Designing a minibinder against beta-hydroxyacyl-ACP dehydratase

The target is beta-hydroxyacyl-ACP dehydratase from Pseudoalteromonas.

Target sequence: MNIEKFLMLDEIVSVSDDRSSLTAYSAVPSTAPLFEEHFPDAPIFPGVLLTEVMAQAAGHLTMVNNNFEAMAILAKINKGKFIGIVQPGDKLRCKAILTKCERGFSLCDVRLFNNEQLCASAELRMKVLPFPTDNAKQLLIERHNKLRQCLTSNPDIEYTV

Starting binder sequence: NSEKRRERIAKKLVKDIYKIIEDFSEDQKEFIEELIEIALSSPDPLILLFHLYNQAKLFKENQ

Folding the sequences together gives this model.
Amino acid sequence: MNIEKFLMLDEIVSVSDDRSSLTAYSAVPSTAPLFEEHFPDAPIFPGVLLTEVMAQAAGHLTMVNNNFEAMAILAKINKGKFIGIVQPGDKLRCKAILTKCERGFSLCDVRLFNNEQLCASAELRMKVLPFPTDNAKQLLIERHNKLRQCLTSNPDIEYTV
Amino acid sequence: NSEKRRERIAKKLVKDIYKIIEDFSEDQKEFIEELIEIALSSPDPLILLFHLYNQAKLFKENQ
């Protein structure tokens, strides 16, 4: 099995003009084989997987909001709710809203929808850090641009070197 | 029981992160190690370590 990528998001479909909100899609893995291969004796709970989807959305939103001058790492989960049933193959819509942006951290309100029903939500605290290298910065910009590949007709959102 | 299982998974995640970054530069290793410390000092290390594991895999992909 090829597990070289842990891409929880499949597409970023919109970023608001003020860069305070982001909408993304994520398909639930059919078997979750990547996690079972890495942790065969210790199954990962669905809440951990859904939180990672939300964290990647919040991370992209935080970086878009700061024009990729700094990266974001999940530091804390507040008010986590896992309400709906999520099955392998489900396509989730993720909405992230930046509620606070300060020096060194951001707060994001993130919601996951399955068939337009709320299935998870959380307030995520993101630690905002310098990129460790210029290569890491370019990697994250390129990843973001790939997720937004259908947005090449909107140059105001596209990021370059 | 459940908490002991989570602690065992967290220890395994730390080991796996160190294995991923084994060939990273010293500045990249120091960056990841600092983030491991942040995760371990948090109220929910498992979720934060899993997030960091995904970030480390992403960085390794493009070396």

All structures and binding outcomes here are computed predictions, not measurements.

Problem: With F50L and L58N, both in helix 3, does the binder hold the target more tightly or more loosely than the starting design does?

Solution: Far more loosely, by prediction, so the starting design remains the incumbent, the best so far. Binder F50 nestles among target F35, F39, V48, L49 and E52, while binder L58 lies against target L139 and R143. The mutant has no reliable pose. Losing an aromatic ring or making a greasy contact polar could each be costly, but their effects cannot be separated.

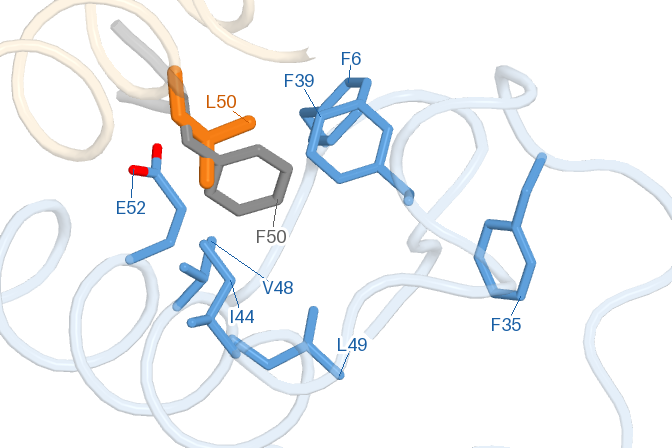
F50L is shown among target F35, F39, V48 and L49, with the old side chain gray, the new one orange and target residues blue. The close-ups each come from a single predicted structure, whose polar contacts are dashed; the text follows the consensus of the predictions, so the two can differ.

Problem: How does a design with L13T and L35R compare with the incumbent in affinity?

Solution: Its predicted affinity falls short. Binder L13, in helix 1, rests on target F39, and binder L35, in helix 2, on target I73 and L129. The new contacts are uncertain, but both mutations put polar groups where leucines meet hydrophobic partners, a plausible source of the loss.

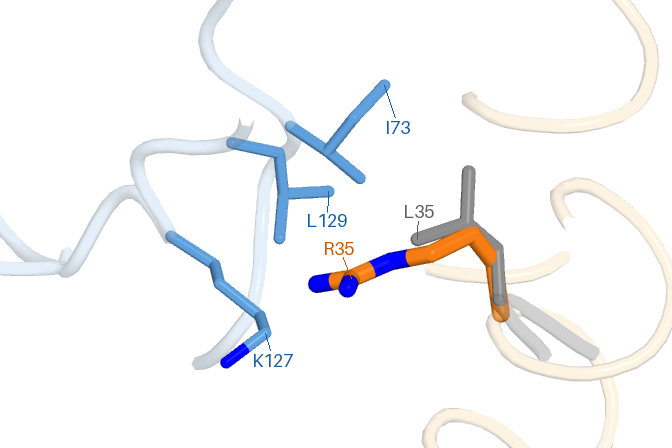
L35R is overlaid on the earlier design's pose beside target I73, K127 and L129.

Problem: Is the helix 1 pair R8N and L13V harmful or helpful to the complex?

Solution: Very harmful, in the prediction. Binder R8 only grazes target D41, and binder L13 leans on target F39. The shorter replacements may fail to reach these partners or may weaken the helix, though the mutant cannot be placed well enough to tell.

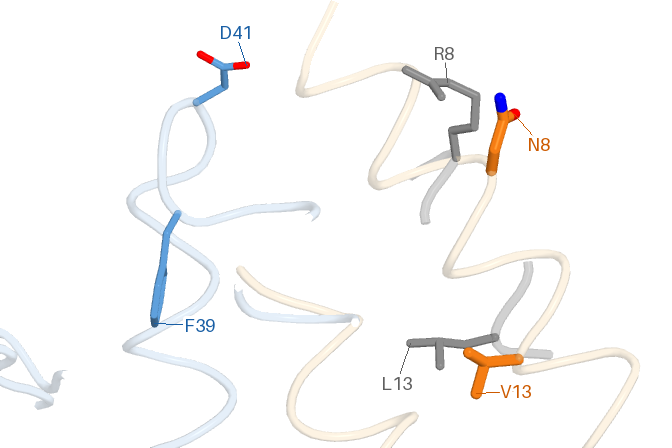
L13V and R8N appear with target F39 and D41.

Problem: How do D27L and F50Y affect the bound state?

Solution: The modelled bound state is destabilised. Binder D27, in helix 2, has no lasting target contact, whereas binder F50 fills a largely hydrophobic pocket that may not welcome tyrosine's hydroxyl. No dependable pose emerges to confirm this, and D27L may share the blame.

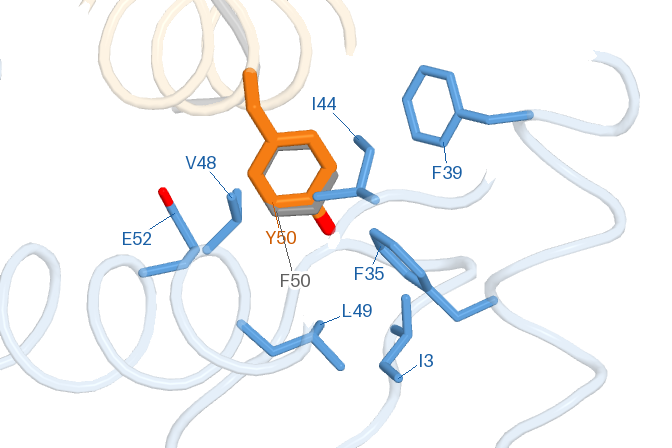
F50Y is drawn among target F35, F39, V48, L49 and E52.

Problem: Is N54I, in helix 3, likely to make the binder stickier toward the target?

Solution: Yes, it is predicted to be far stickier, and this design becomes the incumbent. Binder N54 touches target F6 and E52; isoleucine keeps only F6, whose ring probably prefers a hydrocarbon neighbour. Helix 1 also changes partners: binder K12 gains a salt bridge to target E37, and binder K12 and L13 meet target H38, while binder L13 leaves target F39.

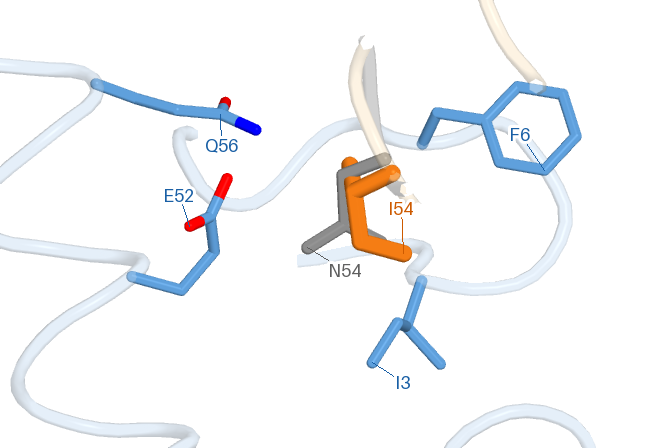
N54I is shown with target I3, F6, E52 and Q56.

Problem: Is binding up, down or flat after K12Q and K60Y?

Solution: Predicted binding is down. Binder K12 touches target H38 and pairs with the negative charge of target E37, but neutral glutamine holds neither. Binder position 60, in helix 3, makes no steady contact before or after, so K12Q is the likelier cause, though it is not tested alone.

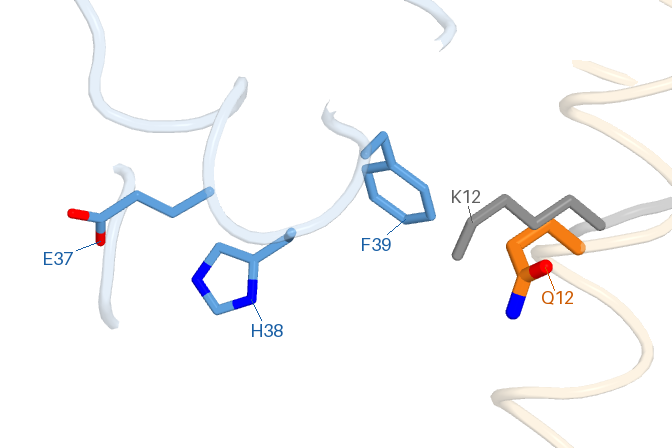
K12Q appears with target E37, H38 and F39.

Problem: Does the E30K design bind more tightly or more loosely than the incumbent?

Solution: More loosely, according to the prediction. The mutation reverses a charge on helix 2, yet neither glutamate nor lysine steadily touches the target. The contacts do not explain this result.

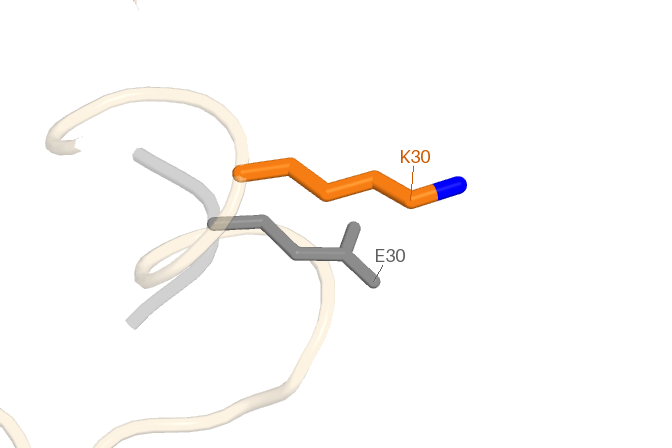
E30K is shown with no target residue near enough to draw.

Problem: How does the affinity of the K12R design compare with the incumbent's?

Solution: It is computed to fall short. Arginine keeps the positive charge but merely brushes target E37, H38, F39 and P40, without lysine's salt bridge to E37. Side-chain shape seems to matter here as well as charge.

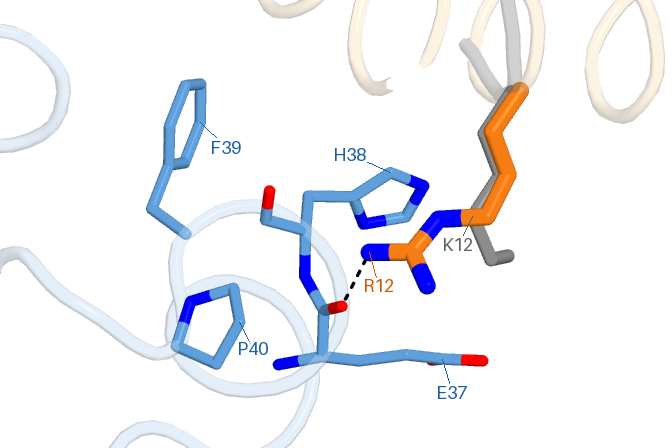
K12R is drawn beside target E37, H38, F39 and P40.

Problem: Do F31G and F59I together harm or help the complex?

Solution: They are predicted to harm it greatly. Binder F31, in helix 2, rests on target L129, a contact glycine loses. Binder F59, in helix 3, reaches target M71, A136, L139 and L140, whereas isoleucine meets only target P132. The pose shifts, and binder K12 and L13 lose target H38. Glycine removes a side chain and tends to loosen helices, making it a reasonable suspect.

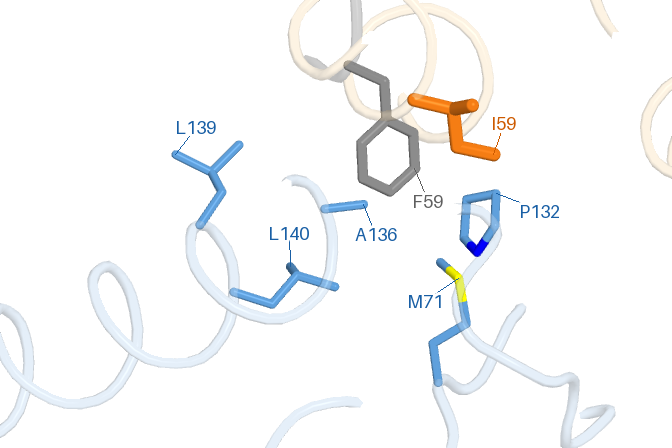
F59I appears among target M71, P132, A136, L139 and L140.

Problem: What does L48Y, in helix 3, do to the bound state?

Solution: It strongly destabilises the modelled complex. Tyrosine keeps leucine's contacts with target L74, A75 and I77, adds target K76 and hydrogen-bonds to the backbone of I77. However, binder D44 loses target I77, and binder L58 loses target F6 and L139. The bulkier ring may win local contacts at the expense of how the whole helix sits.

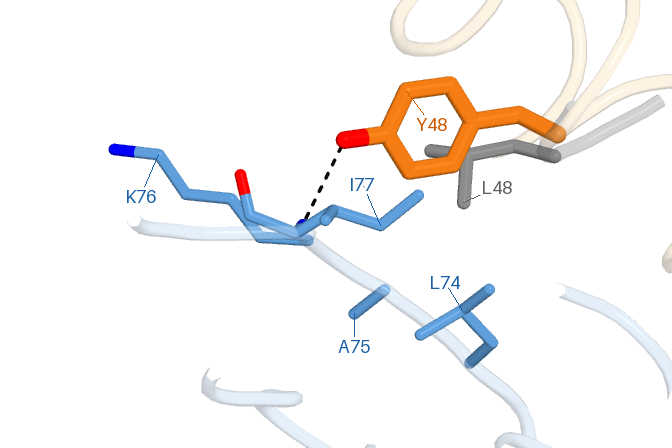
L48Y is shown against target L74, A75, K76 and I77.

Problem: Is Y53K likely to make the binder stickier?

Solution: No, it is expected to be much less sticky. Binder Y53, in helix 3, lies against target H38, while lysine finds no steady partner. Binder I9 also loses target F39, and binder K12 loses target E37 and H38, suggesting that the tyrosine ring helps organise this whole edge of the interface.

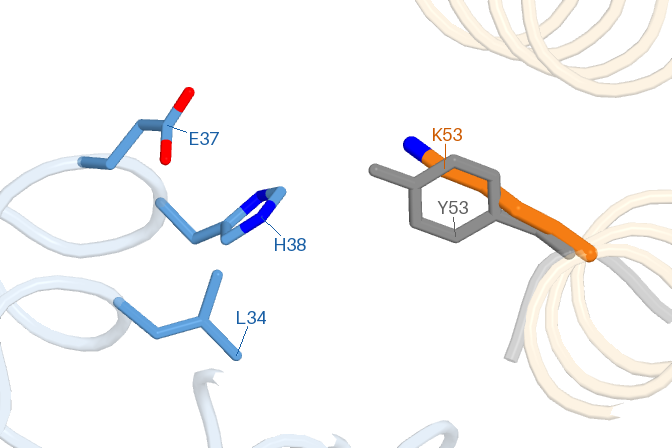
Y53K appears with target L34, E37 and H38.

Problem: Up, down or flat: where does binding go after N62I?

Solution: Down, in the prediction. Near the end of helix 3, isoleucine adds target N135 and A136 to asparagine's contact with target L139. Meanwhile binder L46 and F50 lose target F39, and binder K12 loses its salt bridge. These distant losses may outweigh the gain at the tip.

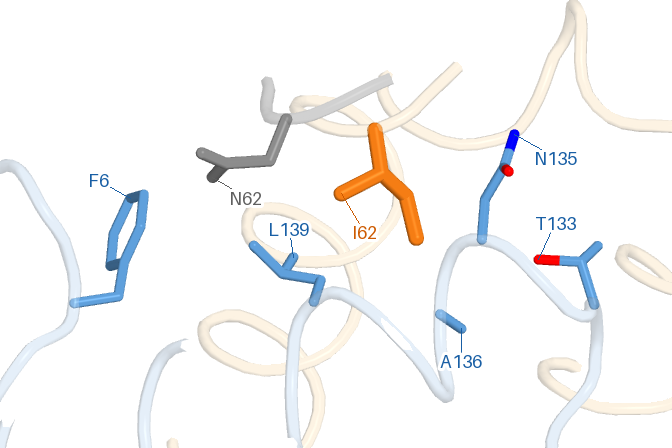
N62I is drawn near target T133, N135, A136 and L139.

Problem: Does I47P make the binder hold on more tightly or more loosely?

Solution: More tightly, as modelled, and I47P joins N54I in the incumbent. Proline touches target V48, T51 and I77, just as isoleucine does, so the contacts do not explain the gain. The position is near the start of helix 3, where proline is often tolerated and might steady the backbone.

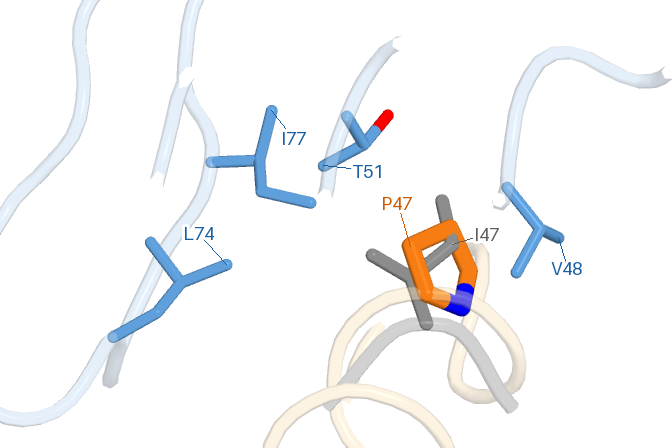
I47P is shown with target V48, T51, L74 and I77.

Problem: How does a design with I38E and F59I measure up to the incumbent in affinity?

Solution: It is predicted to outperform the incumbent, and both mutations carry forward. Binder position 38, in helix 2, grazes target A75 either way. Binder position 59 keeps target P132 but gives up M71 and A136. Elsewhere, binder L35, I54 and Q55 gain target A75, E52 and I73, respectively. Binder K12 loses its salt bridge to target E37, but binder D16 also escapes that residue's like charge. Better overall seating may explain the gain, though neither mutation can claim it alone. Evidently F59I can be tolerated, which casts more suspicion on F31G earlier.

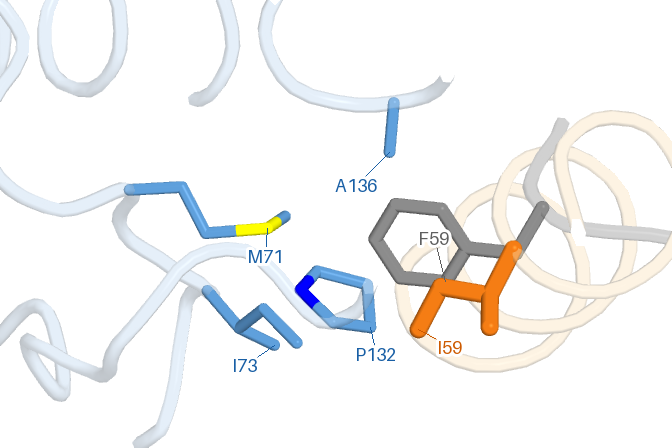
F59I appears with target M71, I73, P132 and A136.

Problem: Is Q55N, in helix 3, harmful or helpful to the complex?

Solution: Neither; it is predicted to be roughly neutral, and the incumbent stays. Both amide side chains lie against target I73, so the shorter one apparently suffices.

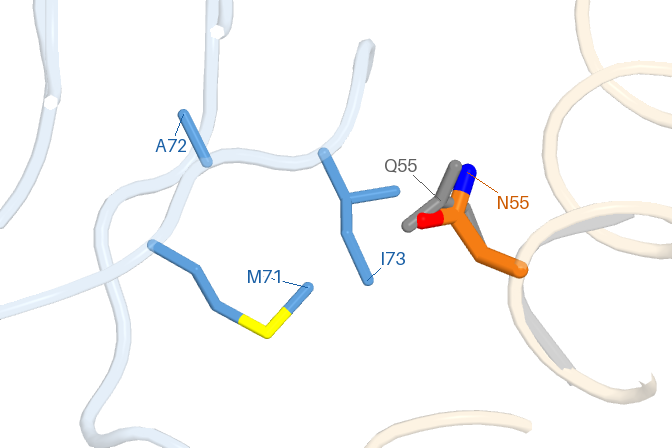
Q55N is drawn beside target M71, A72 and I73.

Problem: What is the impact of L58I on the bound state?

Solution: The computed bound state is destabilised. Binder position 58 trades target L139 for target F6, while binder L35 loses target A75 and binder N62 loses target N135. Regaining binder K12's salt bridge does not compensate. Isoleucine branches closer to the backbone than leucine, which may suit this site less well.

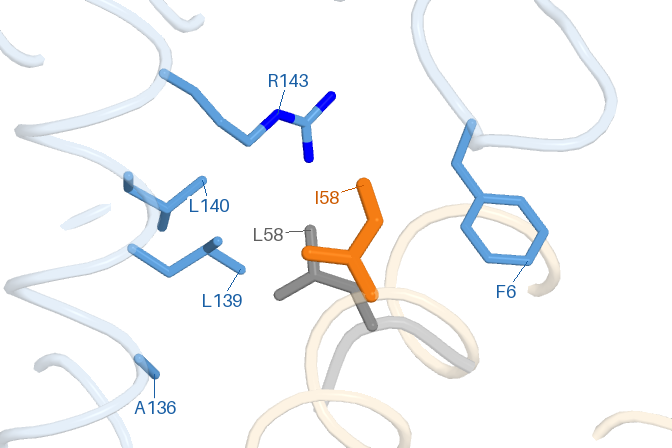
L58I is shown among target F6, A136, L139, L140 and R143.

Problem: Are L13F and E38R likely to make the binder stickier?

Solution: No, predicted binding is about unchanged, and neither is kept. Binder position 13 moves from target H38 to F39, and arginine loses glutamate's faint touch on target A75. Binder D16 and Y53 let go of target H38, while binder F50 and Y53 gain target F6. These exchanges may roughly cancel.

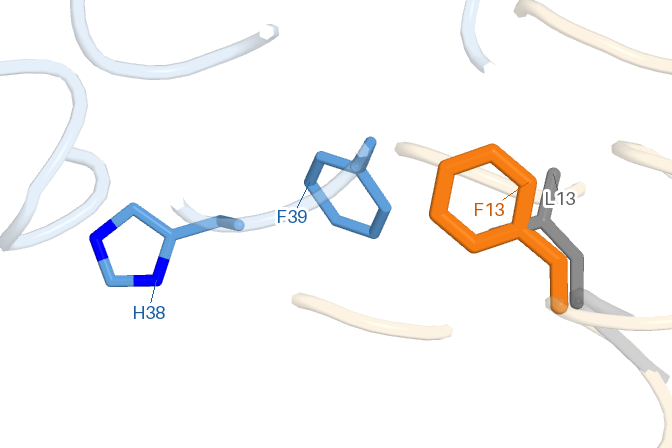
L13F appears with target H38 and F39.

Problem: Is binding up, down or flat with F31L and E61V?

Solution: Essentially flat, by prediction, so the incumbent stands. Binder F31 touches target K127 and L129, and leucine retains K127. Binder E61, in helix 3, skims target F6, while valine has no steady partner. Set beside the glycine design, this suggests that position 31 benefits from hydrophobic bulk but need not be aromatic.

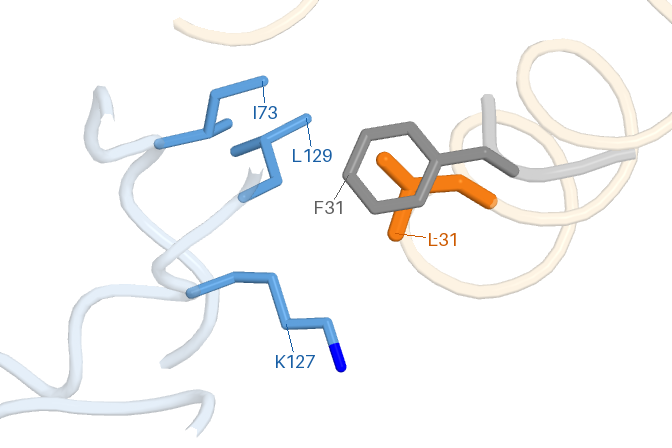
F31L is drawn with target I73, K127 and L129.

Problem: With H51R and L58V, is binding tighter or looser than the incumbent's?

Solution: It is predicted to be far looser. Binder H51, in helix 3, lies against target I73 and hydrogen-bonds to target E52 and the backbone of L74; binder L58 rests on target L139. The mutant has no trustworthy pose. Arginine may be too long to reproduce histidine's bonds, and valine may fit poorly, as isoleucine seems to at position 58.

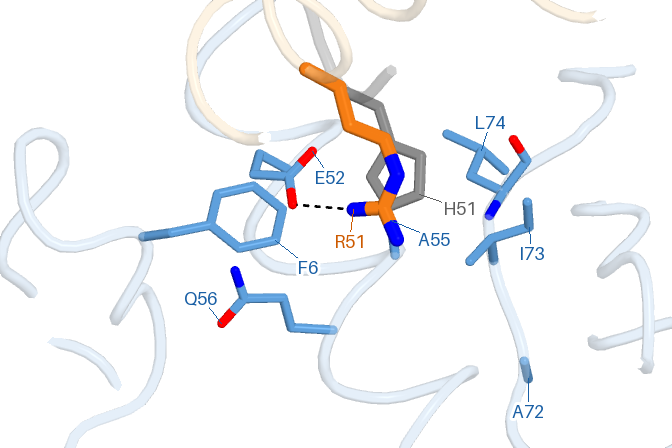
H51R is shown among target F6, E52, I73 and L74.

The best design overall carries I38E, I47P, N54I and F59I, and is predicted to bind far better than the start.

Final binder sequence: NSEKRRERIAKKLVKDIYKIIEDFSEDQKEFIEELIEEALSSPDPLPLLFHLYIQAKLIKENQ

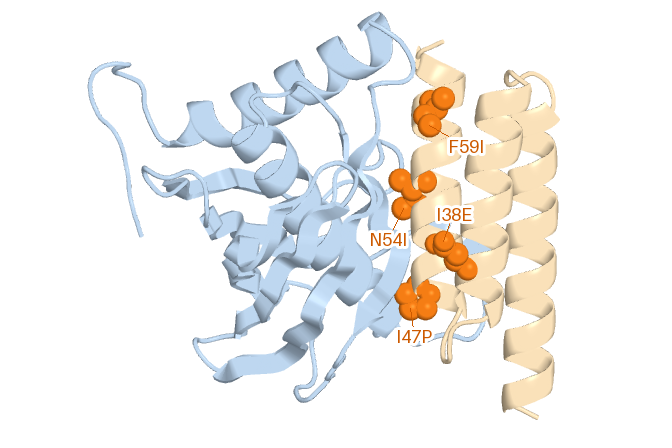
The final complex shows the target in pale blue, the binder in pale orange and the side chains that differ from the start as orange spheres.

The predictions favor a binder whose helix 3 lays a closely fitted, mostly hydrophobic face on the target. Single mutations give the clearest support for binder isoleucine at 54 against target F6, proline at 47 by target V48, T51 and I77, leucine at 48 on the target strand from L74 to I77, tyrosine at 53 beside target H38, and leucine at 58 against target L139. Paired mutations suggest keeping binder F50 in its greasy pocket, H51 with its hydrogen bonds, and sizeable hydrophobic side chains at 13, 31 and 35. Binder positions 38, 55 and 61 appear more forgiving.

The predictions disfavor tyrosine at binder position 48, lysine at 30 or 53, arginine at 12, and isoleucine at 58 or 62. They also caution against chasing individual contacts: a new hydrogen bond or salt bridge can accompany weaker predicted binding when packing is lost elsewhere.